Student: The target is a bacterial DUF4440 domain-containing protein: MDRILADDFVLMTGRGSALTKADLIKEAREKRTIYEHQEEEEGTQKVRIWGDTAVVTALLRIKGTRDQRPLDYKVWFSDTYVRTPAGWRYVFGQASTPLSKTDVK
The starting design is a 76-residue minibinder: QEELRFDTPQARGNLVSHLAVRGLDPDNYEVVRARIKYRERDGPYEYVIARLTLRSKRTGREMRQFAFFNYPLPRN

Backbone model:
Amino acid sequence: MDRILADDFVLMTGRGSALTKADLIKEAREKRTIYEHQEEEEGTQKVRIWGDTAVVTALLRIKGTRDQRPLDYKVWFSDTYVRTPAGWRYVFGQASTPLSKTDVK
Amino acid sequence: QEELRFDTPQARGNLVSHLAVRGLDPDNYEVVRARIKYRERDGPYEYVIARLTLRSKRTGREMRQFAFFNYPLPRN
Repeated sequence: MDRILADDFVLMTGRGSALTKADLIKEAREKRTIYEHQEEEEGTQKVRIWGDTAVVTALLRIKGTRDQRPLDYKVWFSDTYVRTPAGWRYVFGQASTPLSKTDVK
Repeated sequence: QEELRFDTPQARGNLVSHLAVRGLDPDNYEVVRARIKYRERDGPYEYVIARLTLRSKRTGREMRQFAFFNYPLPRN
């Protein structure tokens, strides 16, 4: 099976939790968060590569609901990929906490 | 503008993984456009970062996200 997602992948959410692949499956089944819009802001995407490590960052606008409460905020995120003999693998993701409207320029 | 194709199981699997991490239901989204922003050849593969334009099938709303792909090269 050729999957880009690493077996030991972890996502650090903007809610302050760390999710494994198994936790992501559980989140999807429970549908507690429904994303209506996740836009990466134009001009903020950066890719940085150092040897076998790549980091992608961007500012992300999130709209949706979680536990029936509205979500409408921005976060910075970083996604980390590592080159292996079997190809690049997505090993780690981290979002900031939600940004206040006055902190984003 | 060079576009990424989803004509291999690897590229399609990479897309599904990206959507899952973002909490997006793969059955509800389609790729309208996938513009290649970075590529690097590594043996029989090309490693690609593409700016995706995704459309919700439920609402028709579009969104743009970057995603990373292992893209196999044609054999010769």
Where do they meet?

Tutor: The binder's third strand runs along the target's His37 to Glu40, with its helix beside Ile4 and Leu5 and its sheet reaching Val47, Ile49 and Trp88. All structures and outcomes here are computed, and none has been tested experimentally.

Student: How does F69Y+N70R affect binding?

Tutor: Predicted binding suffers. Tyr69 loses a marginal contact with target Ile4. Arg70 trades a hydrogen bond to the target's Trp88 backbone for one to Ala86, plus a salt bridge with Asp2. Either replacement could be responsible.

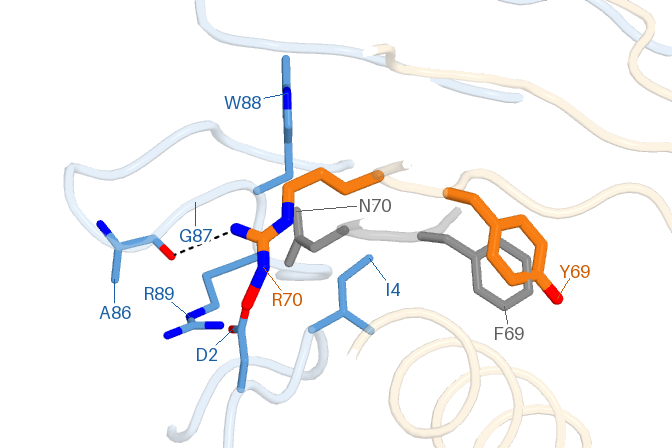
F69Y+N70R near target Asp2, Ile4, Ala86 and Trp88, with old side chains gray, new ones orange and target residues blue. Throughout, dashed lines are the polar contacts of just the one model drawn; a bond that most other predictions lack is treated as absent in the text.

Student: N70D: gain, loss or wash?

Tutor: A predicted gain, making this the current lead. Asp70, on the third strand, keeps the bond to the target's Trp88 backbone and now rests against Gly87 and Trp88, perhaps a snugger fit.

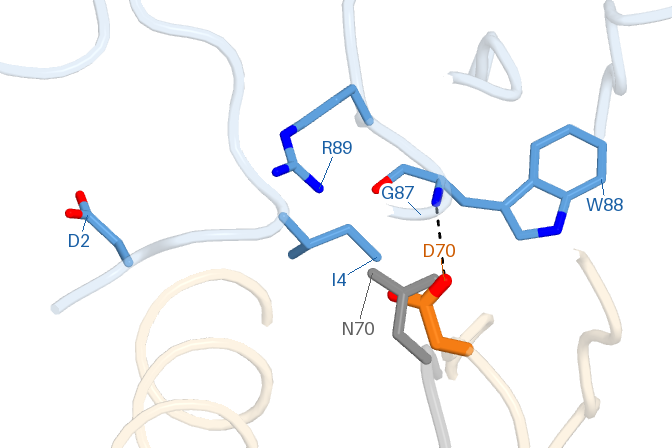
N70D beside target Gly87 and Trp88.

Student: Is binding gained or reduced with Y47W?

Tutor: Sharply reduced, in the prediction. Both rings, on the second strand, lie against target Val47, Ile49 and Trp88, so the contacts don't explain it. Tryptophan may simply be too bulky.

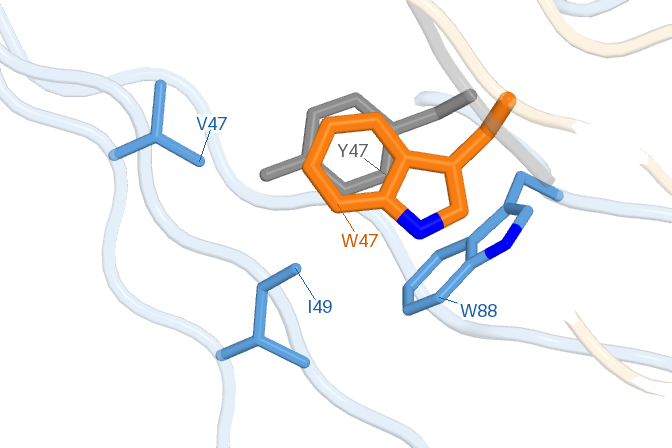
Y47W with target Val47, Ile49 and Trp88.

Student: Might S17P+D27E bind more poorly?

Tutor: Yes, much poorer binding is expected. Pro17 adds target Ile4 to its Leu5 contact, but proline can distort a helix, and binder Asn14 loses a hydrogen bond nearby. In the loop, Glu27 drops the salt bridge to target Arg29. The effects can't be separated.

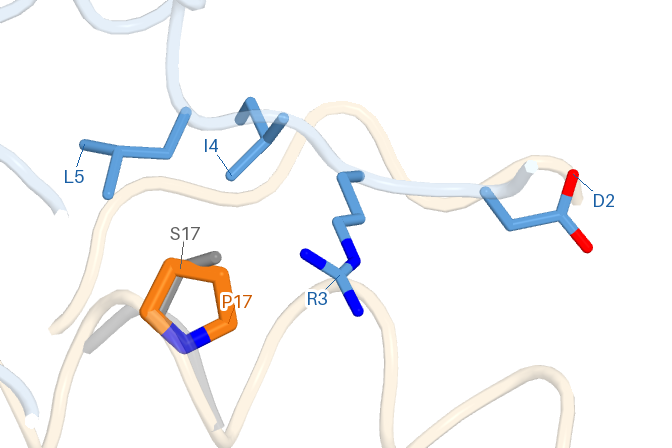
S17P near target Ile4 and Leu5.

Student: Does R64E+F68L retain, exceed or fall short of the current lead's binding?

Tutor: It is predicted to fall far short, and the binder shifts. Glu64 puts a negative charge where arginine paired with target Glu39. Leu68 keeps target Tyr81 and picks up Ile4, but loses Ala54, Val56 and Trp88. Charge repulsion and an underfilled hydrophobic patch are both plausible causes.

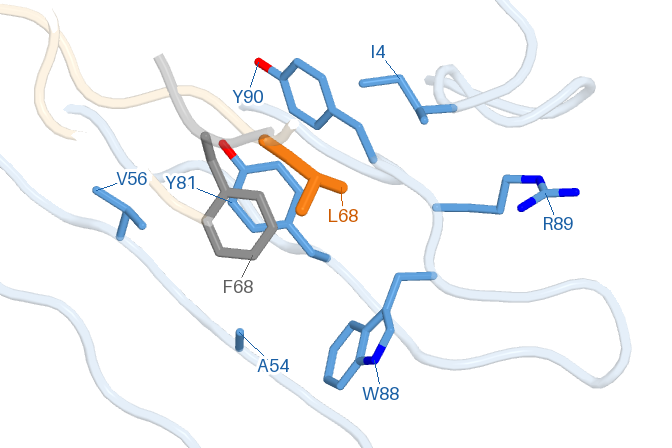
F68L among target Ile4, Ala54, Val56, Tyr81 and Trp88.

Student: Any binding penalty from R22H+F66R?

Tutor: Yes, a large predicted penalty. Arg22, on the helix, had bonded to target Gln38 and Glu40, while Phe66, on the third strand, lay against Glu40 and Gln45. The variant can't be placed reliably, so there are no new contacts to interpret.

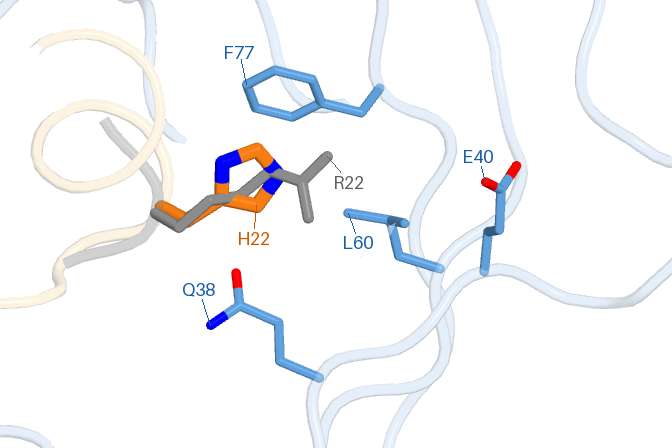
R22H near target Gln38 and Glu40.

Student: What does Q10E+Y71F do to binding?

Tutor: Modelled binding suffers. Gln10, on the helix, only grazed target Arg3, and neither new residue holds a lasting contact, which leaves the cause unclear.

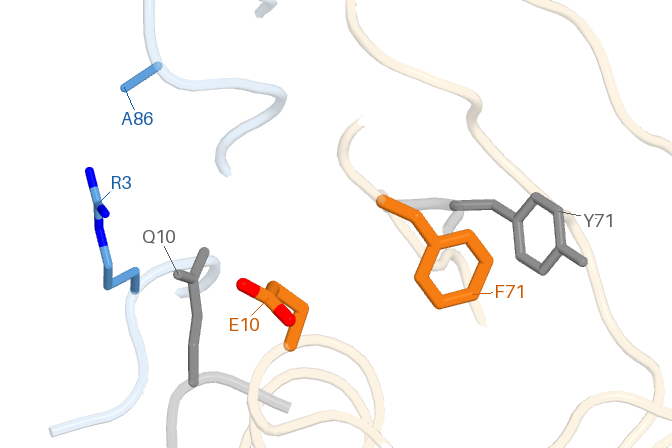
Q10E+Y71F with target Arg3 and Ala86.

Student: A quick check on K37E+F66T: gain, loss or wash?

Tutor: A computed gain, and both replacements join the current lead. The binder shifts, and Glu37, on the first strand, meets target Val47 where lysine had no regular partner. Thr66 keeps the backbone bond to target Glu40, adds hydrogen bonds to Glu40 and Gln45, and touches Val56. Threonine's hydroxyl and methyl may suit this mixed surface, though neither replacement can take sole credit.

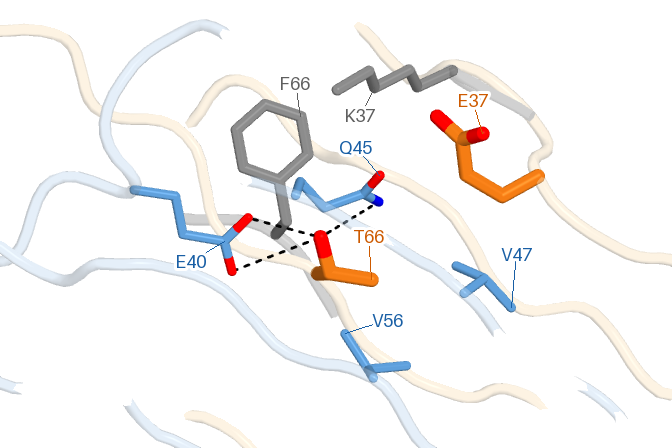
K37E+F66T with target Glu40, Gln45, Val47 and Val56.

Student: Does I49V strengthen or reduce binding?

Tutor: Predicted binding is reduced. On the second strand, Ile49 covered target Val47 and Val56, whereas valine reaches only Val47. The extra carbon probably helps fill that hydrophobic patch.

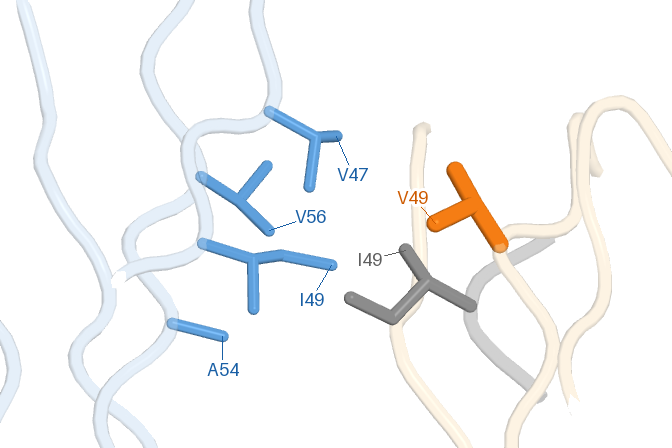
I49V facing target Val47 and Val56.

Student: Should we expect poorer binding from E40Q?

Tutor: Yes, poorer binding is predicted. The binder's Glu40, on the first strand, formed a salt bridge with target Arg83 and a hydrogen bond with Trp88. Glutamine, similar in shape but neutral, holds neither, suggesting that the charge matters.

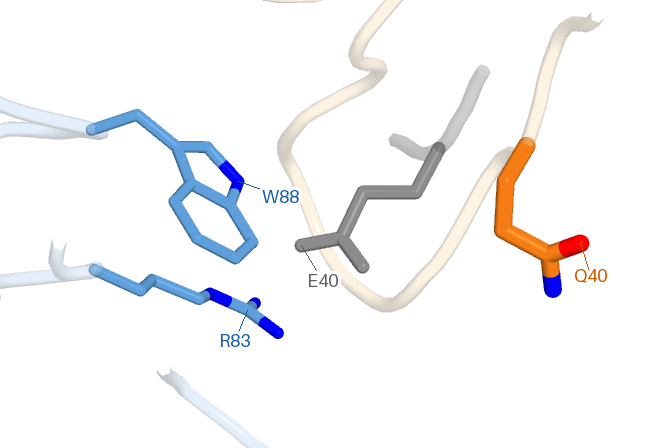
E40Q near target Arg83 and Trp88.

Student: How does Y71F alone compare with the current lead?

Tutor: It exceeds it in predicted binding and is carried forward. Neither ring at this third-strand position stays in contact with the target, so any benefit is presumably indirect. Q10E may therefore have caused the earlier loss, although the current lead has changed since then.

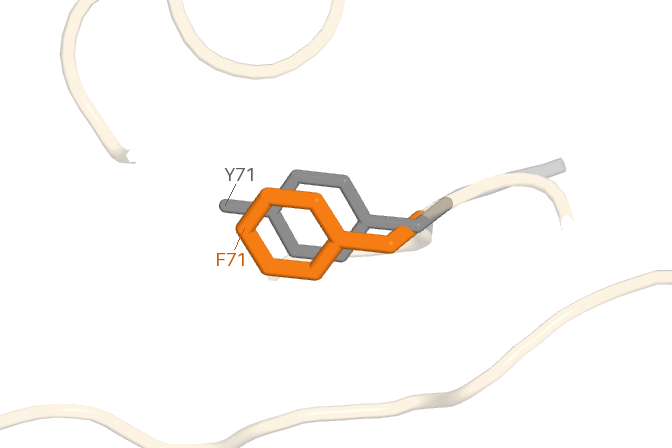
Y71F, with no target residue close enough to be drawn.

Student: Is there a penalty for Q65W?

Tutor: Yes, a heavy one is predicted. Gln65, on the third strand, hydrogen-bonded to the target's Gln38 backbone, while tryptophan leans on target Glu40 instead. A bulky ring seems a poor substitute for that polar bond.

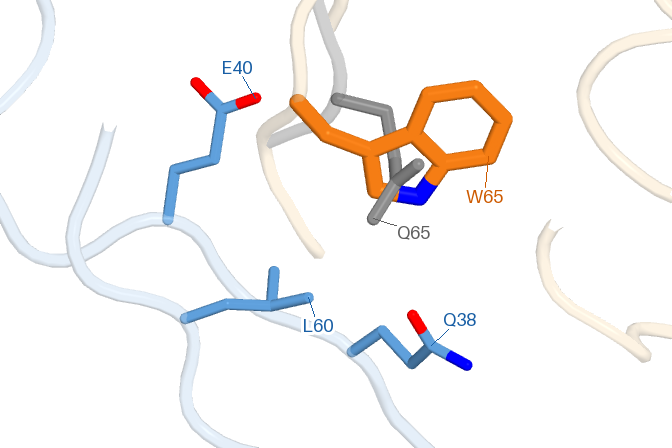
Q65W beside target Gln38 and Glu40.

Student: How would you characterise R22E?

Tutor: Predicted binding suffers badly. Glu22 keeps the backbone bond to target Gln38, but loses the packing there and the salt bridge with Asp79. Neighbouring binder Val21 also leaves target Phe9 and Leu11. This acidic spot probably favors a positive side chain.

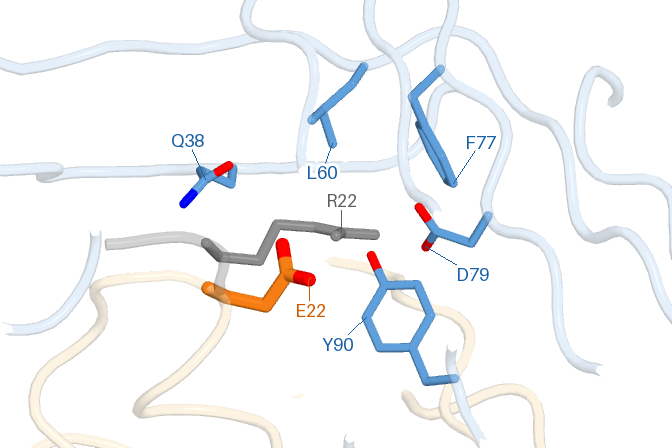
R22E near target Gln38 and Asp79.

Student: And R64H: gain, loss or wash?

Tutor: A wash in the prediction, so Arg64 stays. His64 preserves the backbone bonds to target Glu39 and Glu40 and exchanges the Glu39 salt bridge for a hydrogen bond. A positive charge appears dispensable here if a polar contact remains.

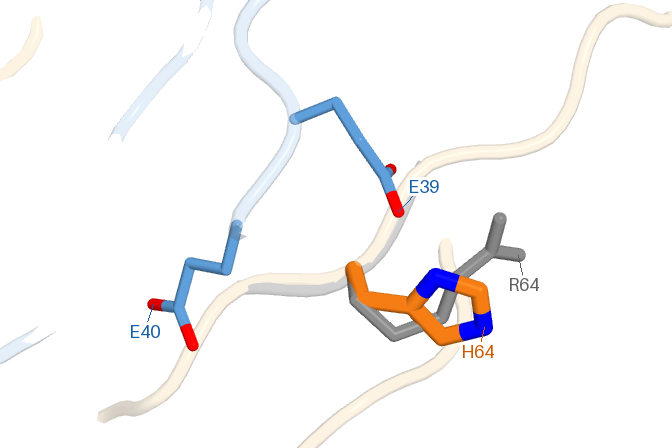
R64H alongside target Glu39 and Glu40.

Student: Is binding gained or reduced with G13H?

Tutor: Neither; it is predicted to be about the same, and Gly13 stays. Both residues merely brush target Asp2 from the helix, so the added ring seems to find little to grip.

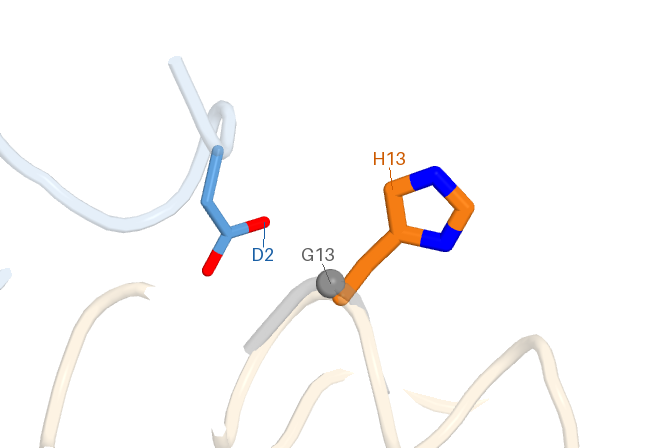
G13H near target Asp2.

Student: Might R22M+F69V weaken binding?

Tutor: Yes, much weaker binding is expected. Met22 keeps target Gln38 and adds Leu60, but cannot pair with Asp79. Val69 skims target Ile4 just as phenylalanine did. The lost charge is the likelier cause, given R22E, though Val69 may contribute.

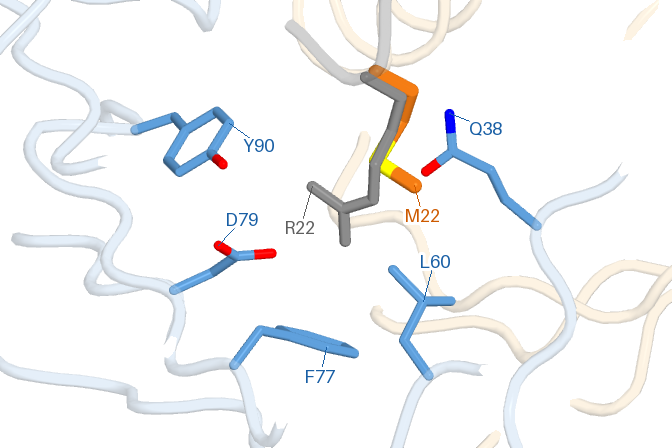
R22M with target Gln38, Leu60 and Asp79.

Student: Does G23L+T66H match, exceed or fall short of the current lead?

Tutor: Its predicted binding falls far short. Leu23 gains contact with target Gln38, but replaces a loop glycine whose flexibility may matter. His66 still bonds to target Glu40, yet loses the Gln45 hydrogen bond and the Val56 contact. Either could be costly.

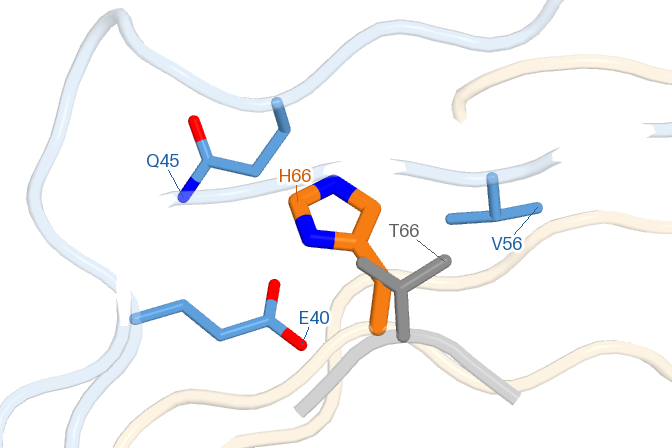
T66H with target Glu40, Gln45 and Val56.

Student: Which design is best overall?

Tutor: The one carrying K37E+F66T+N70D+Y71F, with a confidently modelled interface and far better predicted binding than the start: QEELRFDTPQARGNLVSHLAVRGLDPDNYEVVRARIEYRERDGPYEYVIARLTLRSKRTGREMRQTAFFDFPLPRN

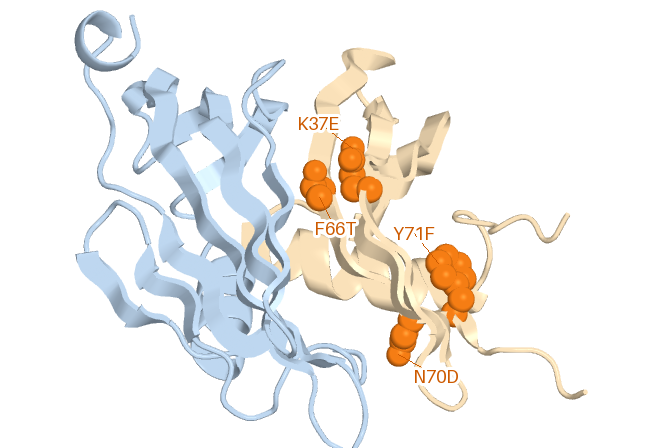
The final complex, with the target pale blue, the binder pale orange and side chains that differ from the start as orange spheres.

Student: So what does this target want from a binder?

Tutor: The predictions favor a strand running along the target's Gln38 to Glu40, with polar side chains: arginine or histidine at binder position 64, glutamine at 65, and threonine at 66, whose gain came together with Glu37. They favor complementary charges, with binder Arg22 facing target Asp79 and binder Glu40 facing target Arg83.

For the hydrophobic surface around the target's Val47, Ile49, Val56 and Trp88, they favor binder Tyr47, Ile49 and probably Phe68. Asp70 and Phe71 also help, for less certain reasons.

They argue against removing the charges at binder positions 22 and 40, putting tryptophan at 47 or 65, and shortening Ile49. Proline at 17 and large basic or ring-bearing replacements at 66 also look risky, though those appear only alongside other replacements.